# Side-chain requirements for a minibinder against a bacterial ferredoxin domain

A protein surface that mixes hydrophobic side chains with charges and exposed backbone poses a chemical problem: a binder must cover the nonpolar parts without leaving polar groups deprived of both water and a partner. The target here, a (2Fe-2S) ferredoxin domain-containing protein from Galactobacillus timonensis, presents such a site across helices, strands and loops.

Target sequence: MINVEICIGSACYVKGSSRIVEIMKEMVADHHWEDRVSLKGAFCMKACQAGMGLGVRVNGELLDGVTLENARSLVEAKVQELMV

Starting minibinder: SEEAVYARYDRVMEKKPDKVLEYLKTDEAKKYLREILGDKAEEFIRSLEKAESAEDLENVFFNFAKYLDPANLSPRRRKIKLELHRKIIEKFEN

Folding the sequences together gives this model.
């Protein structure tokens, strides 16, 4: 099971993380990854404090530079790499 | 500023999620939640009543993310949500 965590703090919502949540749900559905990928929220990832973009972790690794435009491709690549 | 309020609120949520969960179940908090969420309020409140842990609270917020996002709220509802944030900060920040 690959764990994908999305920041659900209010500061993250204002930056667009609620849209990230929807994008990740669409990604899982499109690939039929329901049995392979677990989506969860987390109240704090410290990504905003570190300047790392929107808060997204994959198997505990905080991804750098996440935006609304790149979130799907970044997470897809990471998940596919871990599936090999 | 709103950004400063959000940062302080998020820190409270990180440090004292159990206290915030307990507060969100009160009648006082439910008045705010009904004003903020409208038609989705009762579903959200029922989900909160079932929550027993910080992880459960995170799951409730995750499942309702698009309804909680200030960008998706009317100006009036966004202001009320900000007031609820300030109340939680006042109660639990220290």
């Amino acid at each position: 099971m690959i764990n994908v965590e999305i920041c659900i703090g209010s500061a993250c919502y204002v930056k667009g993380s609620s849209r990230i949540v929807e994008i990740m749900k669409e990604m899982v559905a499109d690939h039929h990854w329901e049995d392979r990928v677990s989506l969860k929220g987390a109240f704090c990832m410290k990504a905003c404090q570190a300047g790392m973009g929107l808060g997204v972790r994959v198997n505990g690794e905080l991804l750098d530079g996440v935006t609304l435009e790149n979130a799907r491709s970044l997470v897809e690549a990471k998940v596919q790499e871990l599936m090999v | 500023s709103e950004e400063a309020v959000y940062a302080r609120y998020d820190r409270v949520m990180e440090k004292k999620p159990d206290k915030v969960l307990e507060y969100l179940k009160t009648d006082e908090a439910k008045k705010y939640l009904r004003e903020i969420l409208g038609d989705k309020a009762e579903e959200f409140i029922r989900s909160l009543e079932k929550a027993e842990s910080a992880e459960d609270l995170e799951n409730v917020f995750f499942n309702f993310a698009k309804y909680l996002d200030p960008a998706n709220l009317s100006p009036r509802r966004r202001k009320i949500k900000l007031e609820l944030h300030r109340k939680i900060i006042e109660k639990f920040e220290n």

All structures and effects on binding are computed estimates, presumably reasonable but not measured. Each candidate is built on, and compared with, the best design so far.

## 1. E58->K

The E58->K variant shows essentially unchanged predicted binding. In binder helix 5, E58 lies against target I8, A42 and F43 and hydrogen-bonds to the F43 backbone. Lysine keeps only the F43 packing, and binder F61 loses its backbone hydrogen bond to target Y13. Glutamate seems dispensable here, but the swap is not kept.

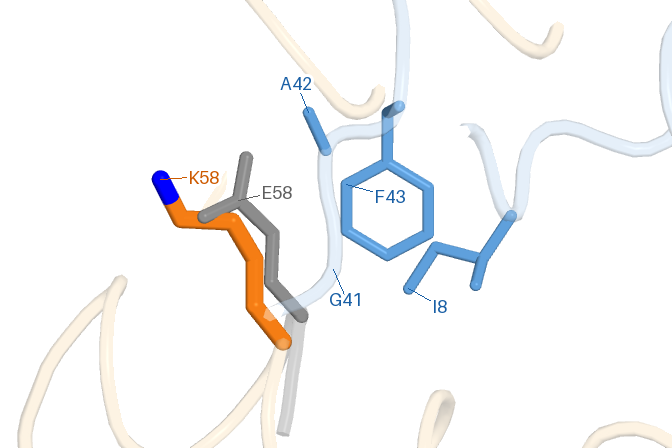
E58->K, with the old side chain in gray, the new in orange, and target I8, G41, A42 and F43 in blue. Throughout, dashed lines are the polar contacts of just the one model drawn; the description keeps to bonds found in a majority of the models.

## 2. F62->I

Following F62->I, the modelled complex shows about the same binding. F62, in binder helix 5, covers a patch formed by target I8, V21, K25, L39, K40 and G41. Isoleucine gives up K25 and G41 but still covers the hydrophobic centre, which may suffice. Phenylalanine stays.

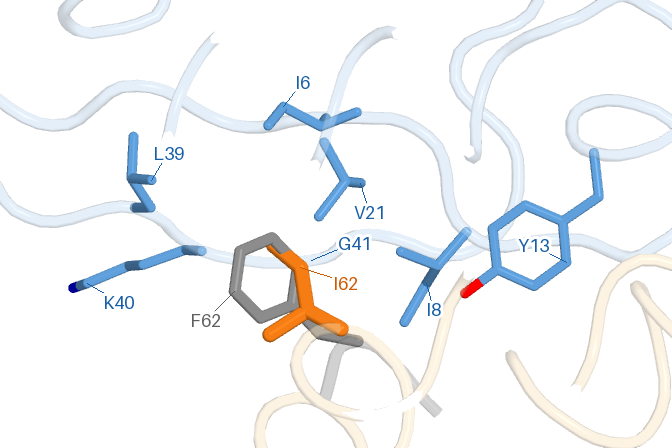
F62->I beside target I8, V21, L39 and K40.

## 3. Y6->W and D69->V

The variant with Y6->W and D69->V is predicted to bind less strongly. Y6, in binder helix 1, rests on target S10, A11 and V14, while binder loop residue D69 contacts target Y13 and hydrogen-bonds to S18. Neither replacement can be placed reliably, so the loss cannot be assigned to either.

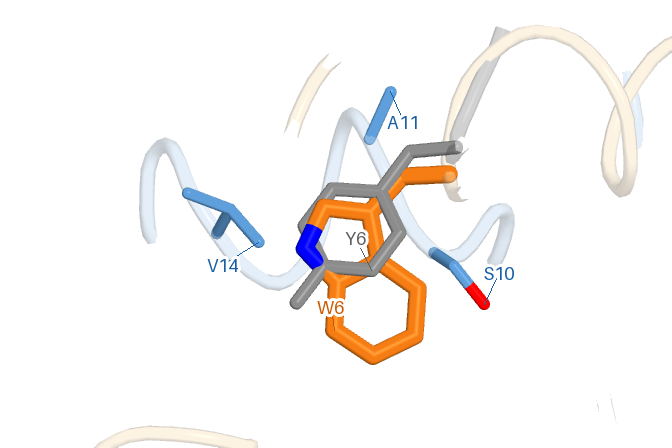
Y6->W beside target S10, A11 and V14.

## 4. E55->Y

Once E55->Y is made, the predicted interaction is largely preserved. A salt bridge from binder helix 5 to target K40 gives way to tyrosine packing against the same lysine. The two contacts may be of similar worth, or both may matter little. The swap is not retained.

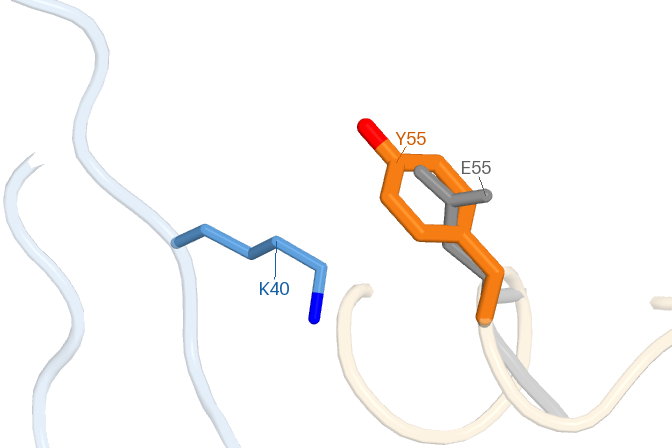
E55->Y beside target K40.

## 5. E58->M and K81->M

The variant with E58->M and K81->M shows little change in computed binding. Binder M58 touches only target F43, which binder L57 no longer reaches. In binder helix 6, K81 merely grazes target S10, and methionine finds no lasting partner. The added hydrophobicity brings no evident return, and the starting design stands.

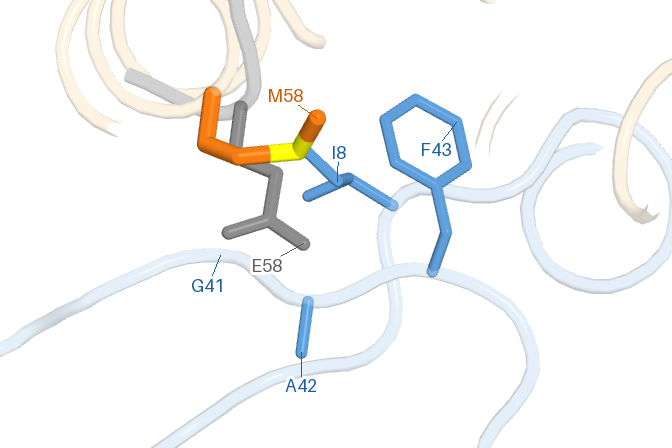
E58->M near target I8, G41, A42 and F43.

## 6. L57->R and F61->Q

Following L57->R and F61->Q, predicted binding is severely impaired. Both original residues, in binder helix 5, press against target F43, and the F61 backbone hydrogen-bonds to target Y13. The new arrangement is uncertain. Polar side chains plausibly make a poor setting for the F43 ring, although the effects of the swaps cannot be separated.

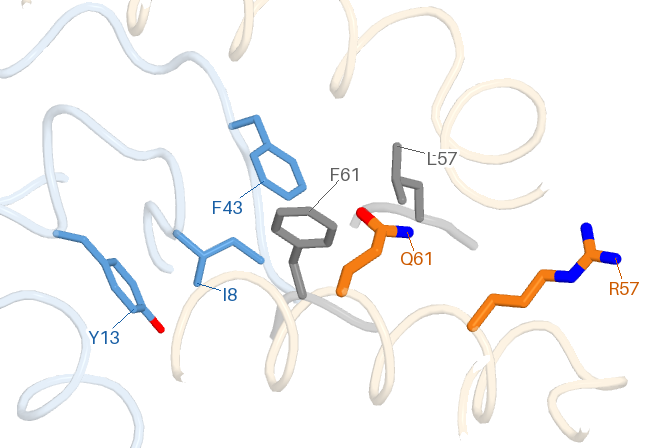
L57->R and F61->Q with target I8, Y13 and F43.

## 7. F62->R

The F62->R variant is expected to bind less strongly than the best design so far. Arginine has no dependable modelled position, so its contacts are unknown. Its charge probably suits target I8, V21 and L39 less well than the nonpolar ring it replaces.

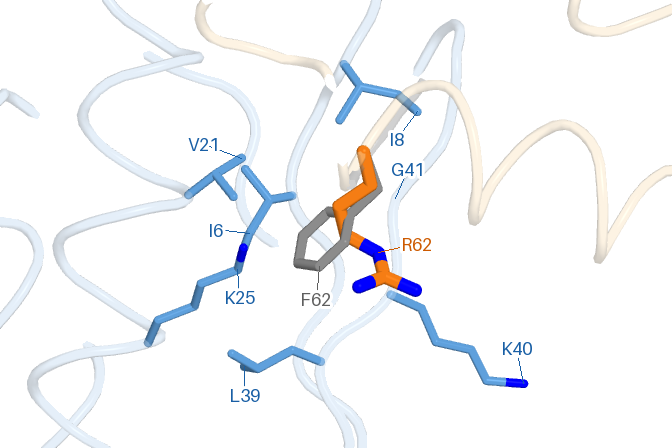
F62->R with target I8, V21, K25, L39 and K40.

## 8. F62->L

Once F62->L is made, the predicted interaction is strengthened. Leucine releases target K25, keeps the rest of the patch and reaches target I6, although binder E58 loses its hydrogen bond to target F43. Since isoleucine gives no such gain, shape appears to matter as well as hydrophobicity. L62 is carried forward.

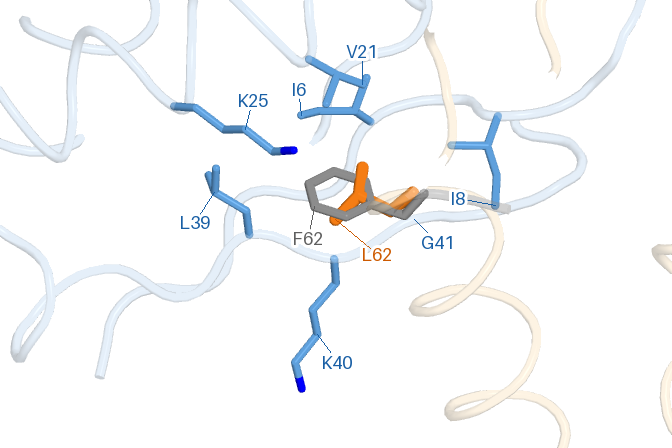
F62->L among target I6, I8, V21, K25 and L39.

## 9. D69->V

The D69->V variant shows greatly reduced predicted binding. Here without an accompanying swap, valine loses the aspartate's hydrogen bond to target S18 and only brushes target Y13 and S18. The binder loop seems to depend on a close polar contact that valine cannot supply.

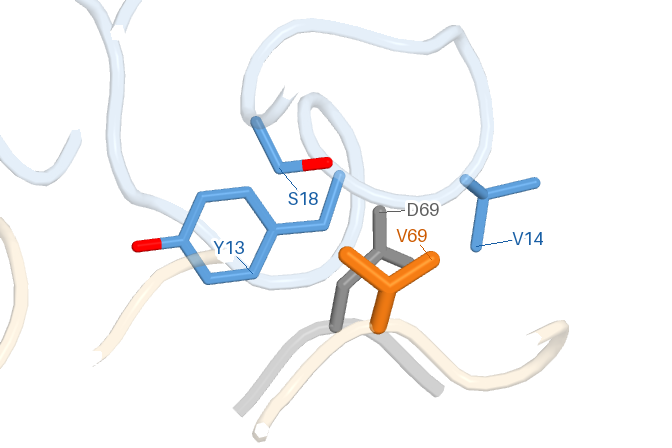
D69->V near target Y13, V14 and S18.

## 10. A71->N

Following A71->N, the modelled complex shows improved binding. Alanine in this binder loop has no persistent target contact, whereas asparagine hydrogen-bonds to the backbone of target V14. This added anchor probably outweighs the contact lost between binder L62 and target G41. N71 joins L62 in the best design so far.

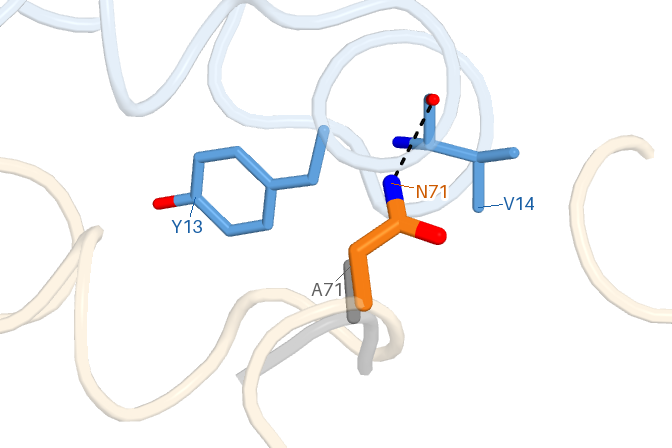
A71->N beside target Y13 and V14.

## 11. D69->Y

The D69->Y variant is predicted to bind far less strongly. Tyrosine lies against target Y13, G16 and S18 but lacks the hydrogen bond to S18. Binder N71 also loses its bond to target V14, and binder L62 its contact with target I6. Together with the valine result, this suggests that packing cannot replace the compact polar fit of aspartate.

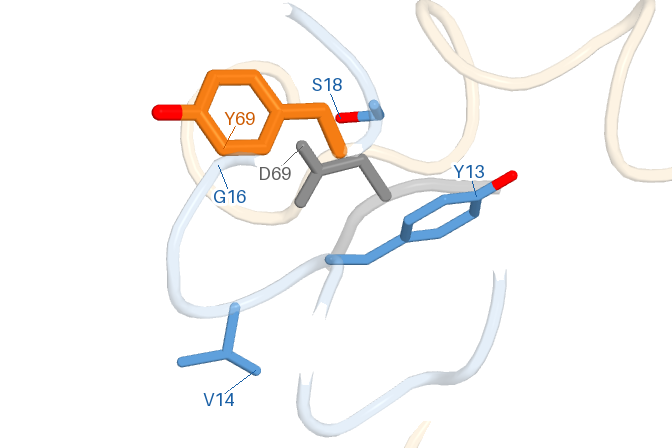
D69->Y with target Y13, V14, G16 and S18.

## 12. N71->W

Once N71->W is made, the computed interaction is undermined. Tryptophan keeps a hydrogen bond to the backbone of target V14 and adds packing against that residue, so the contacts do not explain the decline. Asparagine remains.

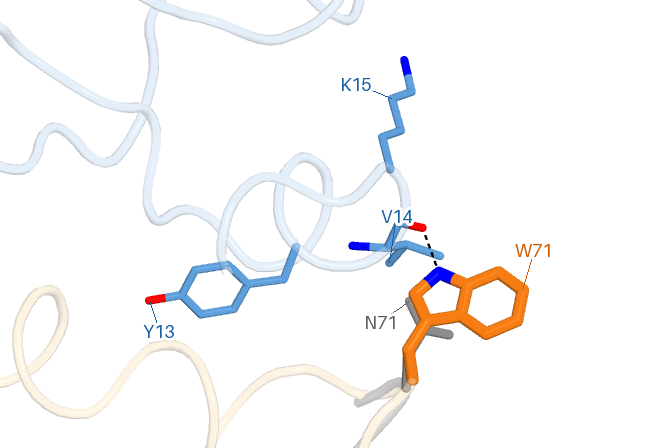
N71->W near target Y13, V14 and K15.

## 13. E14->M and E58->M

The variant with E14->M and E58->M shows reduced predicted binding. In binder helix 1, E14 rests against target C44, whereas M14 only skims target F43. Binder M58 keeps the glutamate's current partners, target I8, G41 and F43. The contacts point toward position 14, but that swap is never tested alone.

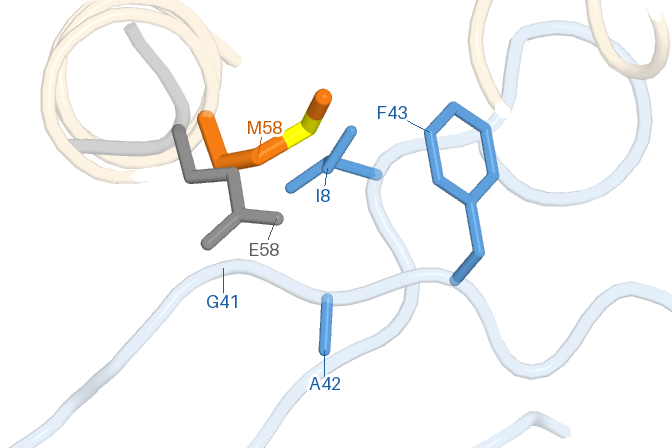
E58->M beside target I8, G41, A42 and F43.

## 14. D10->V

Following D10->V, modelled binding is impaired. D10, in binder helix 1, touches target G9 and hydrogen-bonds to the backbone of target S10 and A11. Valine instead contacts target C44, and binder Y6 loses target V14. A carboxylate can accept hydrogen bonds from backbone amides, which valine probably leaves unsatisfied.

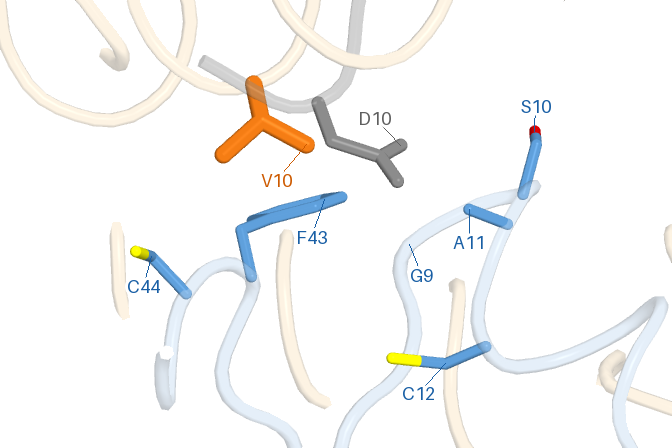
D10->V with target G9, S10, A11 and C44.

## 15. L62->W

The L62->W variant is expected to bind less strongly. Tryptophan spreads onto target K25 and G41 but loses target I8, which phenylalanine, isoleucine and leucine all reach. The large ring may fit the centre of the patch poorly despite its wider coverage.

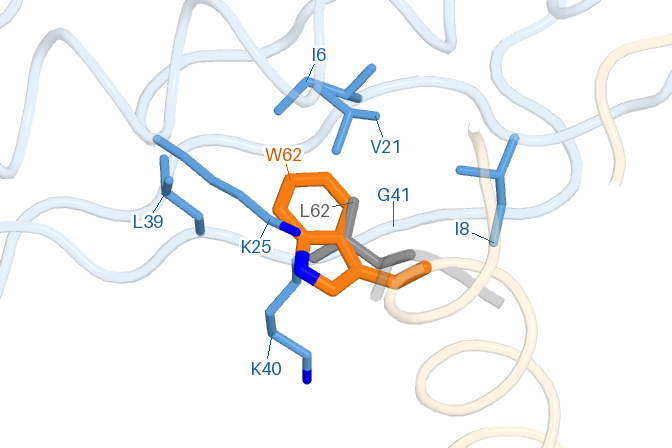
L62->W among target I8, V21, K25, L39 and G41.

## 16. L33->I and E58->K

Once L33->I and E58->K are made, the predicted interaction is strengthened. Position 33, in binder helix 3, makes no sustained target contact before or after. Binder K58 keeps target G41 and F43 but loses I8. These contacts do not explain the gain, and because E58->K alone is roughly neutral in the starting design, neither swap can take the credit. Both are carried forward.

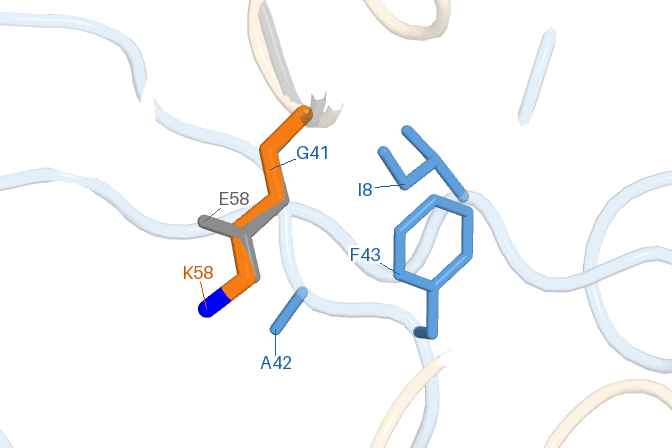
E58->K near target I8, G41, A42 and F43.

## 17. E3->M

The E3->M variant shows nearly unchanged predicted binding. E3, early in binder helix 1, has no regular partner on the target, while methionine reaches target A11 and V14. This extra packing seems to add little, and the swap is not kept.

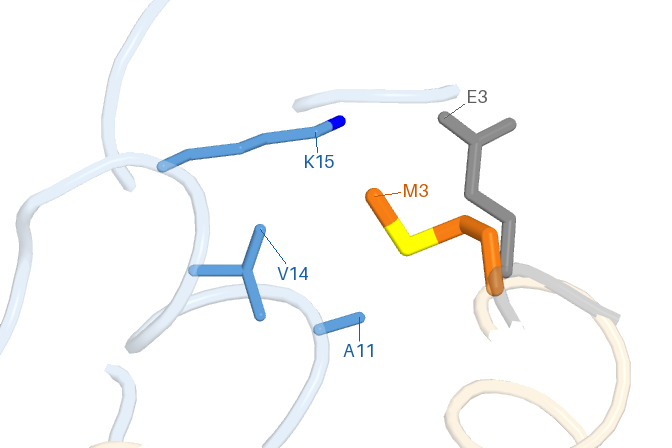
E3->M beside target A11, V14 and K15.

## 18. E14->Y and L62->Q

Following E14->Y and L62->Q, computed binding is severely impaired. Binder E14 at this stage touches target C44 and hydrogen-bonds to the target F43 backbone, whereas tyrosine scarcely meets F43. Binder Q62 trades leucine's packing against target I8, V21, L39 and K40 for a hydrogen bond to the G41 backbone. Binder Y9, L57 and P70 also lose contacts. Loss of hydrophobic packing is a plausible cause, though either swap may contribute.

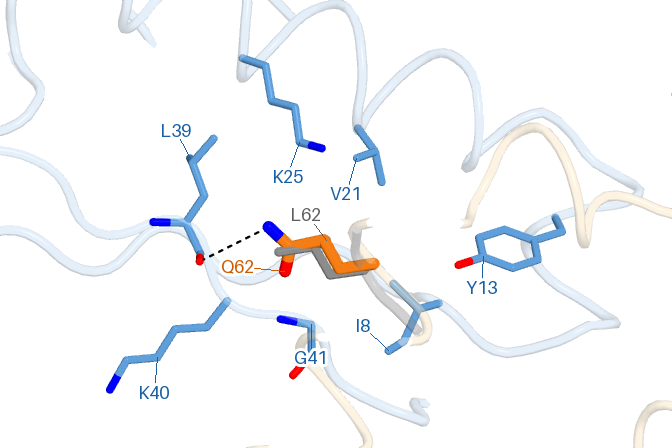
L62->Q with target I8, V21, L39, K40 and G41.

## The resulting design and what the target favors

The best design overall is candidate 16, which carries L33->I, E58->K, F62->L and A71->N. It is predicted to bind far better than the starting design, and its interface is modelled with confidence.

Final sequence: SEEAVYARYDRVMEKKPDKVLEYLKTDEAKKYIREILGDKAEEFIRSLEKAESAEDLKNVFLNFAKYLDPNNLSPRRRKIKLELHRKIIEKFEN

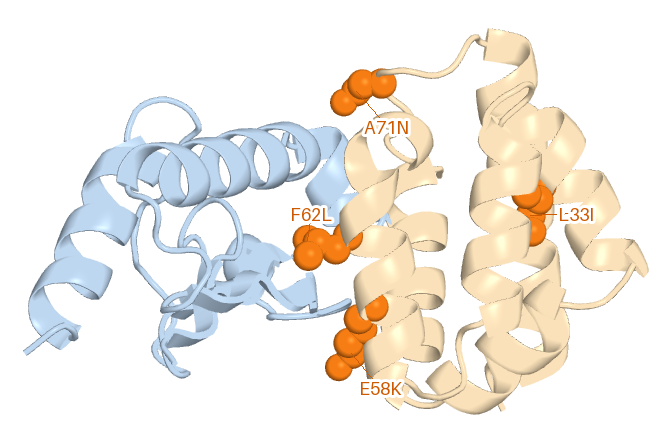
The whole final complex, with the target in pale blue, the binder in pale orange and the side chains that differ from the start as orange spheres.

The predictions favor a nonpolar face on binder helix 5. At position 62, leucine suits the patch around target I8, V21 and L39 best among the residues tried; phenylalanine and isoleucine are tolerated, while arginine and tryptophan are disfavored. Binder L57 and F61 join M13 around target F43, and making both polar is costly.

Around this face, the predictions favor short hydrogen-bonding side chains on the binder: D10 for the backbone of target S10 and A11, D69 for target S18, and N71 for the backbone of target V14. Binder Y6 and E14 are reasonable to keep, although the evidence comes only from paired swaps. Binder positions 3, 55 and 58 are more permissive, with K58 favored in combination with I33. The changes to avoid are those that trade a polar anchor for a hydrophobic or bulky residue, especially at binder position 69, and those that bring charged or polar groups onto the target's hydrophobic patches.